Mutational analysis of a minibinder against a DUF4352 domain-containing protein

The target, a DUF4352 domain-containing protein from Streptomyces lavendulae, has the sequence: MAEFAEVSAKFTVVVLAYSQPVEGPQPPDRATLGGDVWATVEVKVCNTEGKTFAVSQFPWSLAYEDGTRIKVTGLNGGDLPKPEFPSVGEAVRQGDCVRGKIPYPVPGDKRPARIVYAPEALQEPLDWVVPAS

The starting design is an 87-residue minibinder: HIRANMGEAVELSAIFTAKAQLKELAKELRSVRPYIREYENPAKDLLKIEKLIKPFENDPDPEVRRMVRELLEEVEEVREEIEEAAQ

Co-folded model of the target and the binder:
Amino acid sequence: MAEFAEVSAKFTVVVLAYSQPVEGPQPPDRATLGGDVWATVEVKVCNTEGKTFAVSQFPWSLAYEDGTRIKVTGLNGGDLPKPEFPSVGEAVRQGDCVRGKIPYPVPGDKRPARIVYAPEALQEPLDWVVPAS
Amino acid sequence: HIRANMGEAVELSAIFTAKAQLKELAKELRSVRPYIREYENPAKDLLKIEKLIKPFENDPDPEVRRMVRELLEEVEEVREEIEEAAQ
Repeated sequence: MAEFAEVSAKFTVVVLAYSQPVEGPQPPDRATLGGDVWATVEVKVCNTEGKTFAVSQFPWSLAYEDGTRIKVTGLNGGDLPKPEFPSVGEAVRQGDCVRGKIPYPVPGDKRPARIVYAPEALQEPLDWVVPAS
Repeated sequence: HIRANMGEAVELSAIFTAKAQLKELAKELRSVRPYIREYENPAKDLLKIEKLIKPFENDPDPEVRRMVRELLEEVEEVREEIEEAAQ
């Protein structure tokens, strides 16, 4: 039946903070686009009405003025900044929220202009403006 | 394209289709594979991904069922890689 394969929900999404630099383990070379420090984006997603859906770090990215985008590495655990936003799918039931930090390996000498949220379920992305330091 | 300020919550409605959910899960699965040794508990993450894929295996859409089969095969490949890395 299609009901196992398809869910609809109303939900809220917010970016609470952007921090750079933050402490963490040395980023893997493969995971960086010239990044030499860690940054975090703290986000919160709340299911306000409808069926349970899953959230993860993967819809979230950083956008720079020069058109560069930095995506999540998917790494979790260890000395990465806490509390962690789920790196893999985490169920969010109606009336519940998930909040946490998403780490990014970034260039130490620039800040992103925007934080982009573009899950596969949305036709158009959202973004939040990152304030100049 | 909606733009917000820090701390500003955006209210959304979405339909999470089977294909959209499986595409997200594919991204998650592919992130585990290159970093198995760097993950604290890759086997735990793999199990979570597998459990989220399984409900779609009986979807009425044959393309969805094919996507599930392909992803579950990839899950088995990753499980084997995790086991090899643990030796």

The binder's first strand pairs with target Asp127 and Val129, and its second with the target strand running from Val7 to Val15. Two binder helices cover neighbouring target loops, including Phe58, Gly74 to Gly78, Val88 and Glu120. All structures and binding effects described here are model predictions, and none is an experimental finding. Mutations are always in the binder, and each variant is built on the running best, initially the starting design.

(1) Leu12 to Lys is combined with Glu28 to Met. Leu12 lies in the second strand against target Phe11, Val13 and Leu126, while Glu28, in the first helix, hydrogen-bonds to target Ser56 and the Gly89 backbone. Under these mutations, predicted binding is far worse, and no reliable complex emerges. Either a charge in a hydrophobic patch or the lost hydrogen bonds could be responsible.

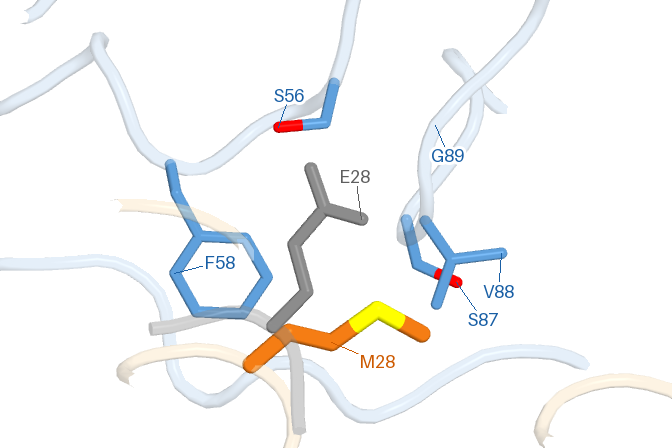
Glu28 to Met, overlaid on the earlier pose near target Ser56, Phe58 and Gly89, with the old side chain gray, the new one orange and target residues blue. Dashes in these pictures mark polar contacts in a single prediction; the text counts only contacts that most of the models share.

(2) Met6 to Lys alters a loop residue that rests on target Val15, Ala17, Val130 and Pro131. The mutation is likely to be highly detrimental to binding. The model cannot place this variant with confidence, plausibly because the nonpolar site offers nothing to compensate a charge.

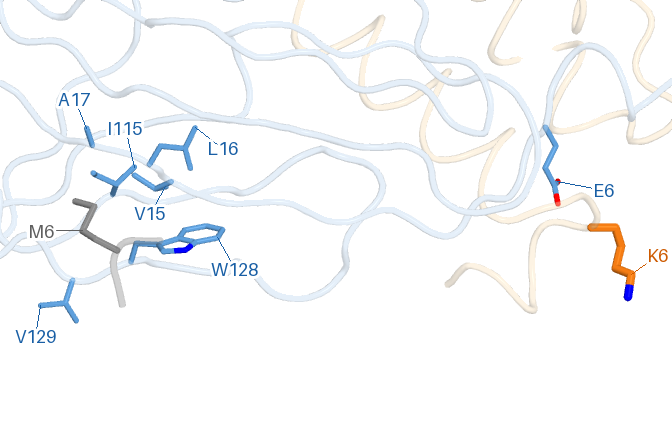
Met6 to Lys, overlaid on the earlier pose near target Val15, Ala17 and Trp128.

(3) Phe16 to Leu accompanies Glu24 to Ile. Phe16, in the second strand, sits among target Val7, Phe11, Phe53 and Ala121, and Glu24, in the first helix, hydrogen-bonds to the target Glu120 backbone. The variant loses much of its predicted affinity. Leu16 retains only Ala121 and Ile24 cannot form the hydrogen bond, so both may contribute.

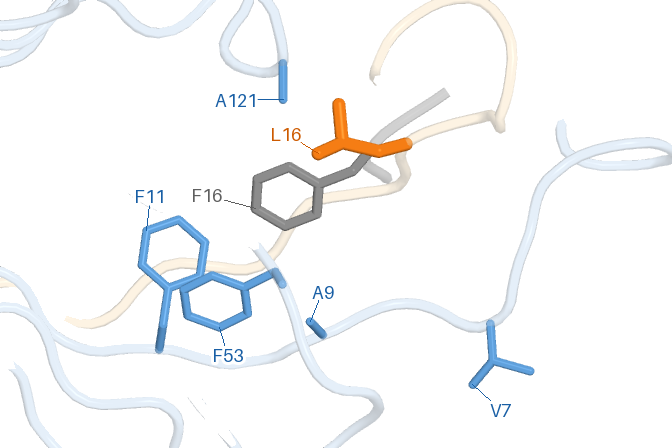
Phe16 to Leu, with target Val7, Phe11, Phe53 and Ala121.

(4) Phe16 to Tyr adds a hydroxyl to the ring in that same hydrophobic pocket. This binder is predicted to engage the target far less tightly than the running best does, and its placement is uncertain. The pocket may lack room or a polar partner for the hydroxyl.

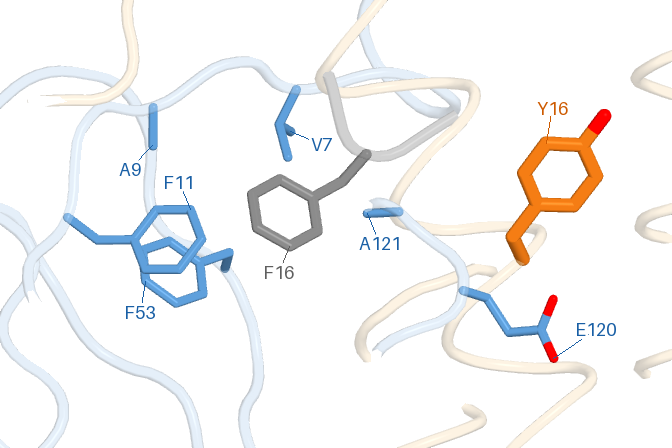
Phe16 to Tyr, overlaid on the earlier pose near target Val7, Phe11 and Phe53.

(5) Ala18 to Met enlarges a first-helix residue with no persistent target contact. Computed binding is far worse. Met18 finds no steady partner either, and binder Gln21 loses its hydrogen bond to the target Ala5 backbone. The effect may be indirect, through the seating of the helix.

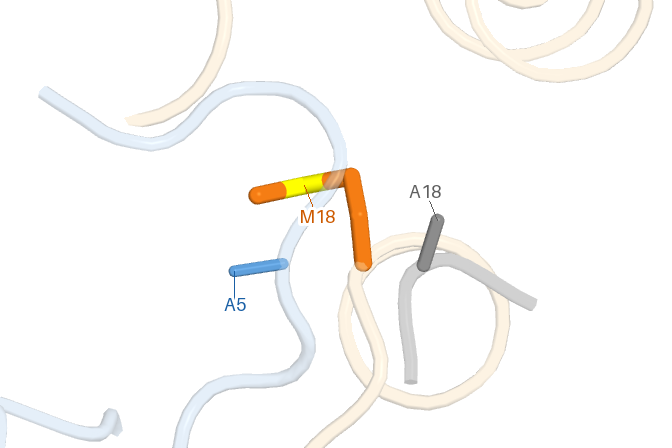
Ala18 to Met, with target Ala5.

(6) Ser13 to Glu is paired with Ala20 to Thr. Ser13, in the second strand, grazes target Ala9 to Phe11 and Leu122, and Ala20, in the first helix, meets target Glu120. The pair is likely to be detrimental to binding. Glu13 rests against target Lys10 and Thr20 still meets Glu120, so the contacts do not explain the decline.

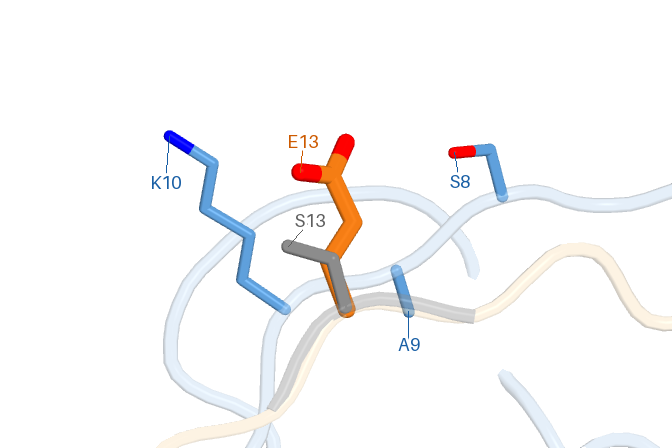
Ser13 to Glu, with target Ser8, Ala9 and Lys10.

(7) Ala14 to Leu accompanies Asp45 to Asn. Ala14 pairs its backbone with target Ala9 and touches Phe11, while Asp45, in the second helix, hydrogen-bonds to target Asn76 and touches Val88. Predicted affinity falls steeply, leaving no dependable complex. Leucine may crowd the paired strands, although its effect cannot be separated from that of Asn45.

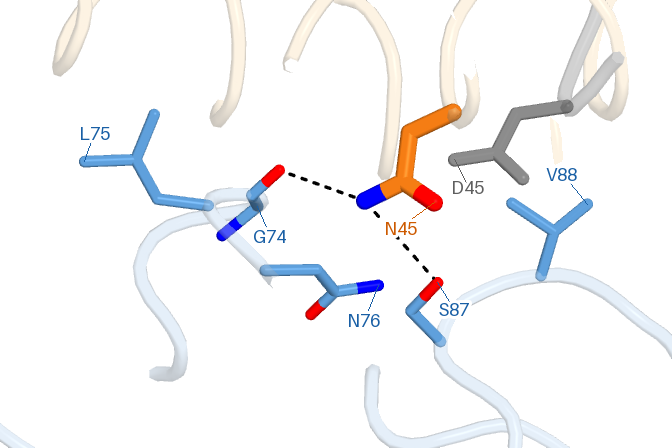
Asp45 to Asn, with target Asn76, Ser87 and Val88.

(8) Phe16 to Ile places a branched aliphatic residue at the position facing target Val7, Phe11 and Phe53. The binder is modelled as engaging the target far less tightly. Ile16 is out of the pocket and only brushes target Glu120. Taken with leucine and tyrosine, this suggests a need for phenylalanine's flat, wholly nonpolar ring.

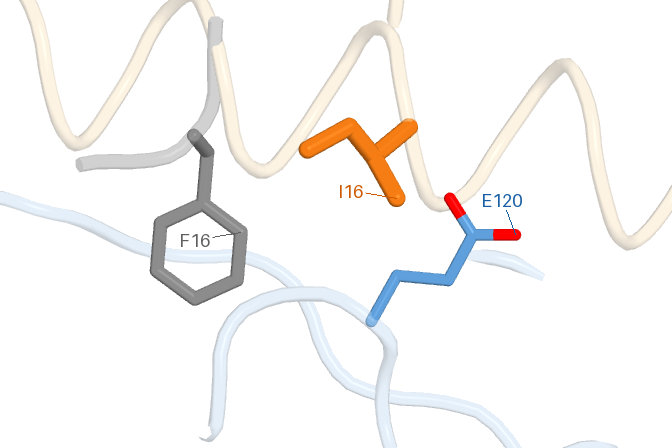
Phe16 to Ile, with the old binder overlaid on the new pose near target Glu120.

(9) Ala18 to Thr introduces a small, branched side chain where alanine has no steady target partner. Under this mutation, predicted binding is far worse. Thr18 grazes target Ala5, and despite some gains elsewhere, the Gln21 hydrogen bond again disappears, as does binder Ala20's contact with target Glu120. Even modest bulk may unsettle this helix.

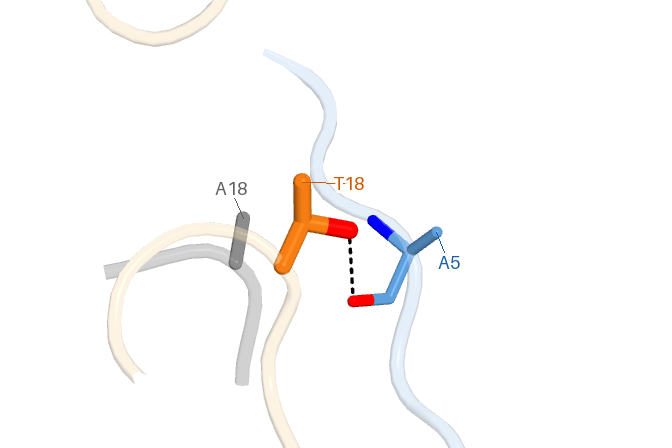
Ala18 to Thr, with target Ala5.

(10) Val10 to Ile lengthens a second-strand residue that pairs with target Val13 and lies against Leu126 and Trp128. The mutation is likely to be strongly detrimental to binding. Ile10 abandons those partners and appears beside target Thr52, which suggests that the original site is closely fitted to valine.

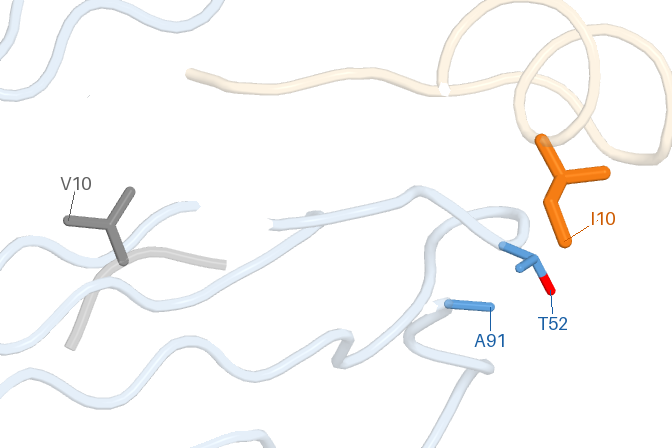
Val10 to Ile, with the old binder overlaid on the new pose near target Thr52 and Ala91.

(11) Asp45 to Lys reverses the charge of the residue contacting target Asn76 and Val88. The variant gains predicted affinity and becomes the running best. Lys45 keeps Val88 and hydrogen-bonds to the target Gly74 backbone. Its long chain and terminal amine probably suit a loop surface that offers both nonpolar contact and hydrogen-bond acceptors.

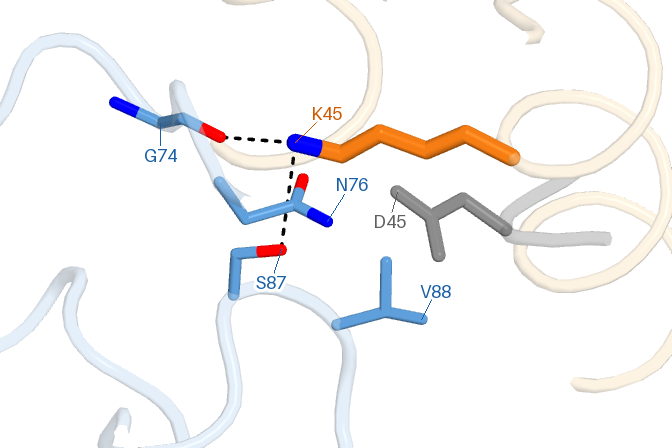
Asp45 to Lys, with target Gly74, Asn76, Ser87 and Val88.

(12) Arg3 to Gln is combined with Ala18 to Glu. Arg3, in the first strand, forms a salt bridge with target Asp127 and lies near Arg114, while Ala18 skims target Ala5. This binder is expected to engage the target less tightly than the running best does. Gln3 still touches Asp127 and Val129 but forfeits the salt bridge, and Glu18 approaches the like-charged target Glu6. Either could be costly.

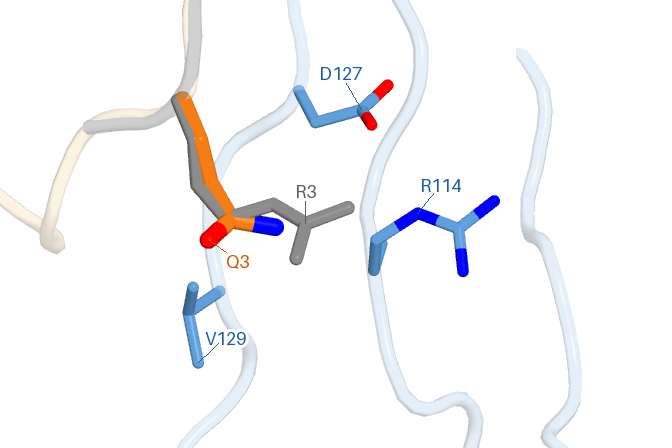
Arg3 to Gln, with target Arg114, Asp127 and Val129.

(13) Val10 to Gln puts a polar residue against target Leu126 and Trp128. Modelled binding is far worse. Gln10 preserves both contacts and the pairing with Val13, so lost contacts say little here. An amide may be poorly accommodated in a small hydrophobic site.

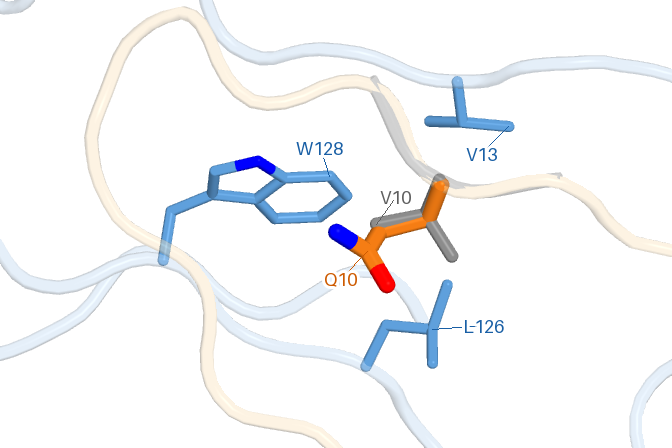
Val10 to Gln, with target Val13, Leu126 and Trp128.

(14) Ala14 to Trp accompanies Tyr35 to His. Ala14 adjoins target Ala9 and Phe11, and Tyr35, in the first helix, spreads across target Pro28, Arg30, Ala31, Thr73 and Leu75. Together they are likely to be very detrimental to binding. The binder shifts, with Trp14 meeting target Ala54 and His35 only skimming Gln26. As in variant 7, bulk at position 14 is suspect but not isolated.

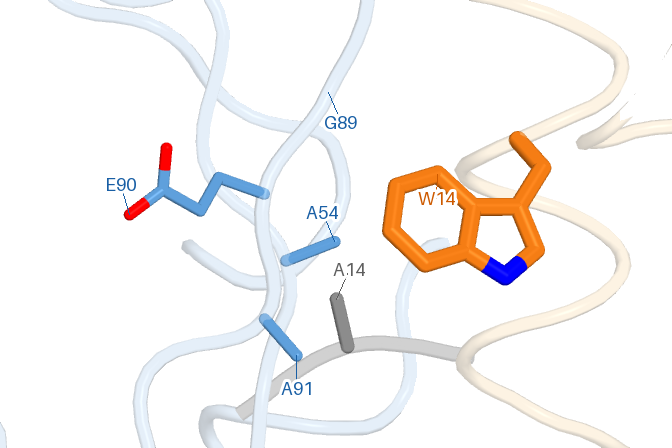
Ala14 to Trp, with the old binder overlaid on the new pose near target Ala54 and Glu90.

(15) Ile15 to Arg is paired with Pro34 to Arg. Ile15, in the second strand, touches target Glu6, and Pro34, in the first helix, makes a backbone hydrogen bond to target Arg30. The variant gains predicted affinity and becomes the running best. Arg15 forms a salt bridge with Glu6, while Arg34 adds a hydrogen bond to the Arg30 backbone despite their like charges. Lys45 loses its bond to target Gly74. The salt bridge and the removal of a helical proline could both help, but neither is tested alone.

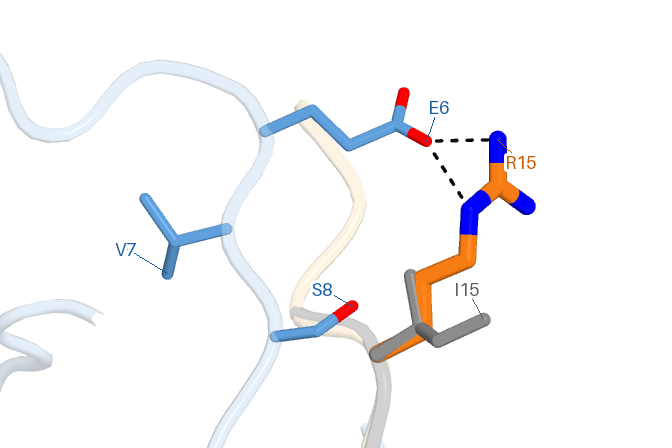
Ile15 to Arg, with target Glu6, Val7 and Ser8.

(16) Glu24 to Gly and Arg34 to Glu replace residues that hydrogen-bond to the backbones of target Glu120 and Arg30, respectively. The resulting binder is predicted to hold the target less tightly. Glu34 forms a salt bridge with Arg30, but the hydrogen bonds are lost and Gly24 scarcely reaches Glu120. These losses, or glycine's tendency to loosen a helix, may outweigh the charge pairing.

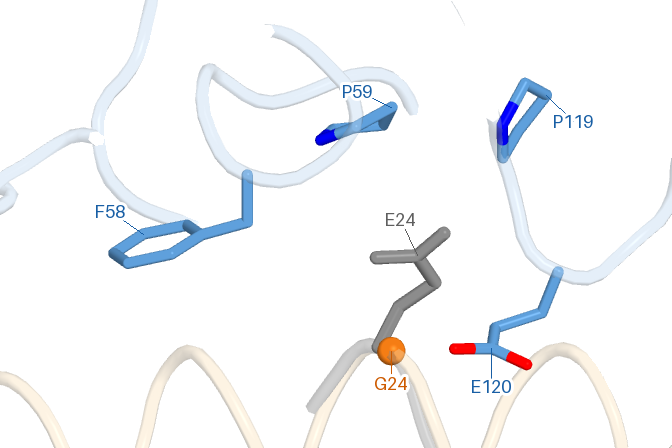
Glu24 to Gly, with target Phe58, Pro119 and Glu120.

(17) Ala18 to Phe installs an aromatic ring where alanine now just reaches target Glu6. Under this mutation, computed binding is far worse. Phe18 meets target Phe4 and Ala5, but binder Ile49 and Leu52 lose target Val88 and Gly89. Every larger residue tried here accompanies a predicted decline, consistent with disturbed helix positioning.

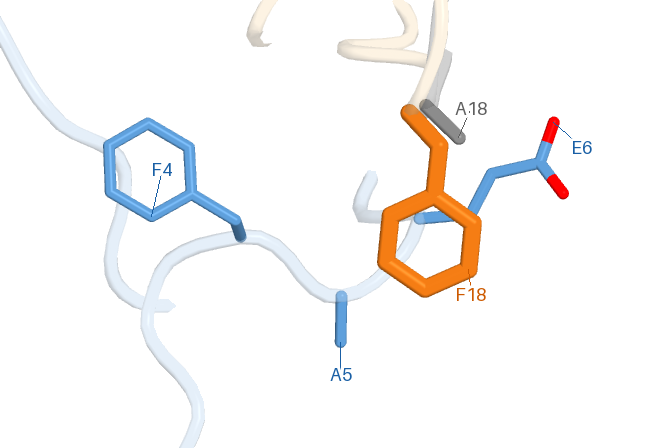
Ala18 to Phe, with target Phe4, Ala5 and Glu6.

(18) Glu38 to Met removes a charge from a first-helix residue lying against target Pro28 and Leu75. The mutation is likely to be about neutral for binding and is not carried forward. Met38 keeps both partners, suggesting that side-chain length matters more here than charge.

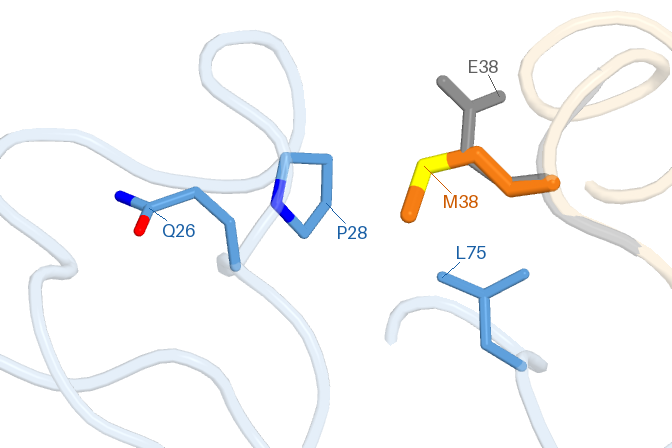
Glu38 to Met, with target Gln26, Pro28 and Leu75.

(19) Leu12 to Ile reshapes the residue facing target Phe11, Val13, Leu122 and Leu126. The variant roughly keeps its predicted affinity, and the running best is unchanged. Ile12 loses Val13 but retains the other partners and the strand pairing, so this patch appears to accept either hydrophobic shape.

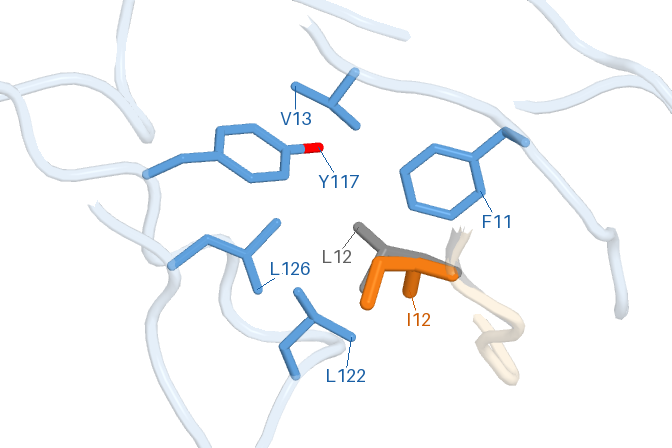
Leu12 to Ile, with target Phe11, Val13, Leu122 and Leu126.

The best design overall is variant 15, which carries Asp45 to Lys, Ile15 to Arg and Pro34 to Arg: HIRANMGEAVELSARFTAKAQLKELAKELRSVRRYIREYENPAKKLLKIEKLIKPFENDPDPEVRRMVRELLEEVEEVREEIEEAAQ

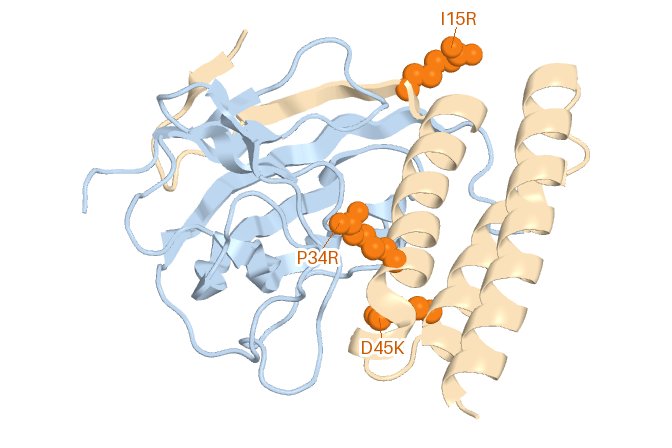
The final complex, with the target pale blue, the binder pale orange and the side chains that differ from the start as orange spheres.

This design is predicted to bind better than the starting one, and its interface is modelled with confidence. Lys45 here hydrogen-bonds to target Asn76 and Ser87.

The predictions favor a binder that keeps both strand pairings and a closely fitted hydrophobic core: Met6 against target Val15 and Val130, Val10 against Leu126 and Trp128, leucine or isoleucine at position 12, and Phe16 in the pocket formed by target Val7, Phe11 and Phe53. Alanine is favored at binder position 18 and, less certainly, at 14.

Around this core, the predictions favor long, positively charged residues: lysine at 45, beside target Asn76 and Val88, and, as a pair, arginines at 15 and 34, facing target Glu6 and Arg30. Binder Arg3, Glu24, Glu28 and Tyr35 are prudent to retain, though each is changed only alongside another mutation, while position 38 accepts glutamate or methionine. The changes to avoid are charge or polarity in the hydrophobic sites, reshaping of Val10 or Phe16, and added bulk at position 18, even where it creates new contacts.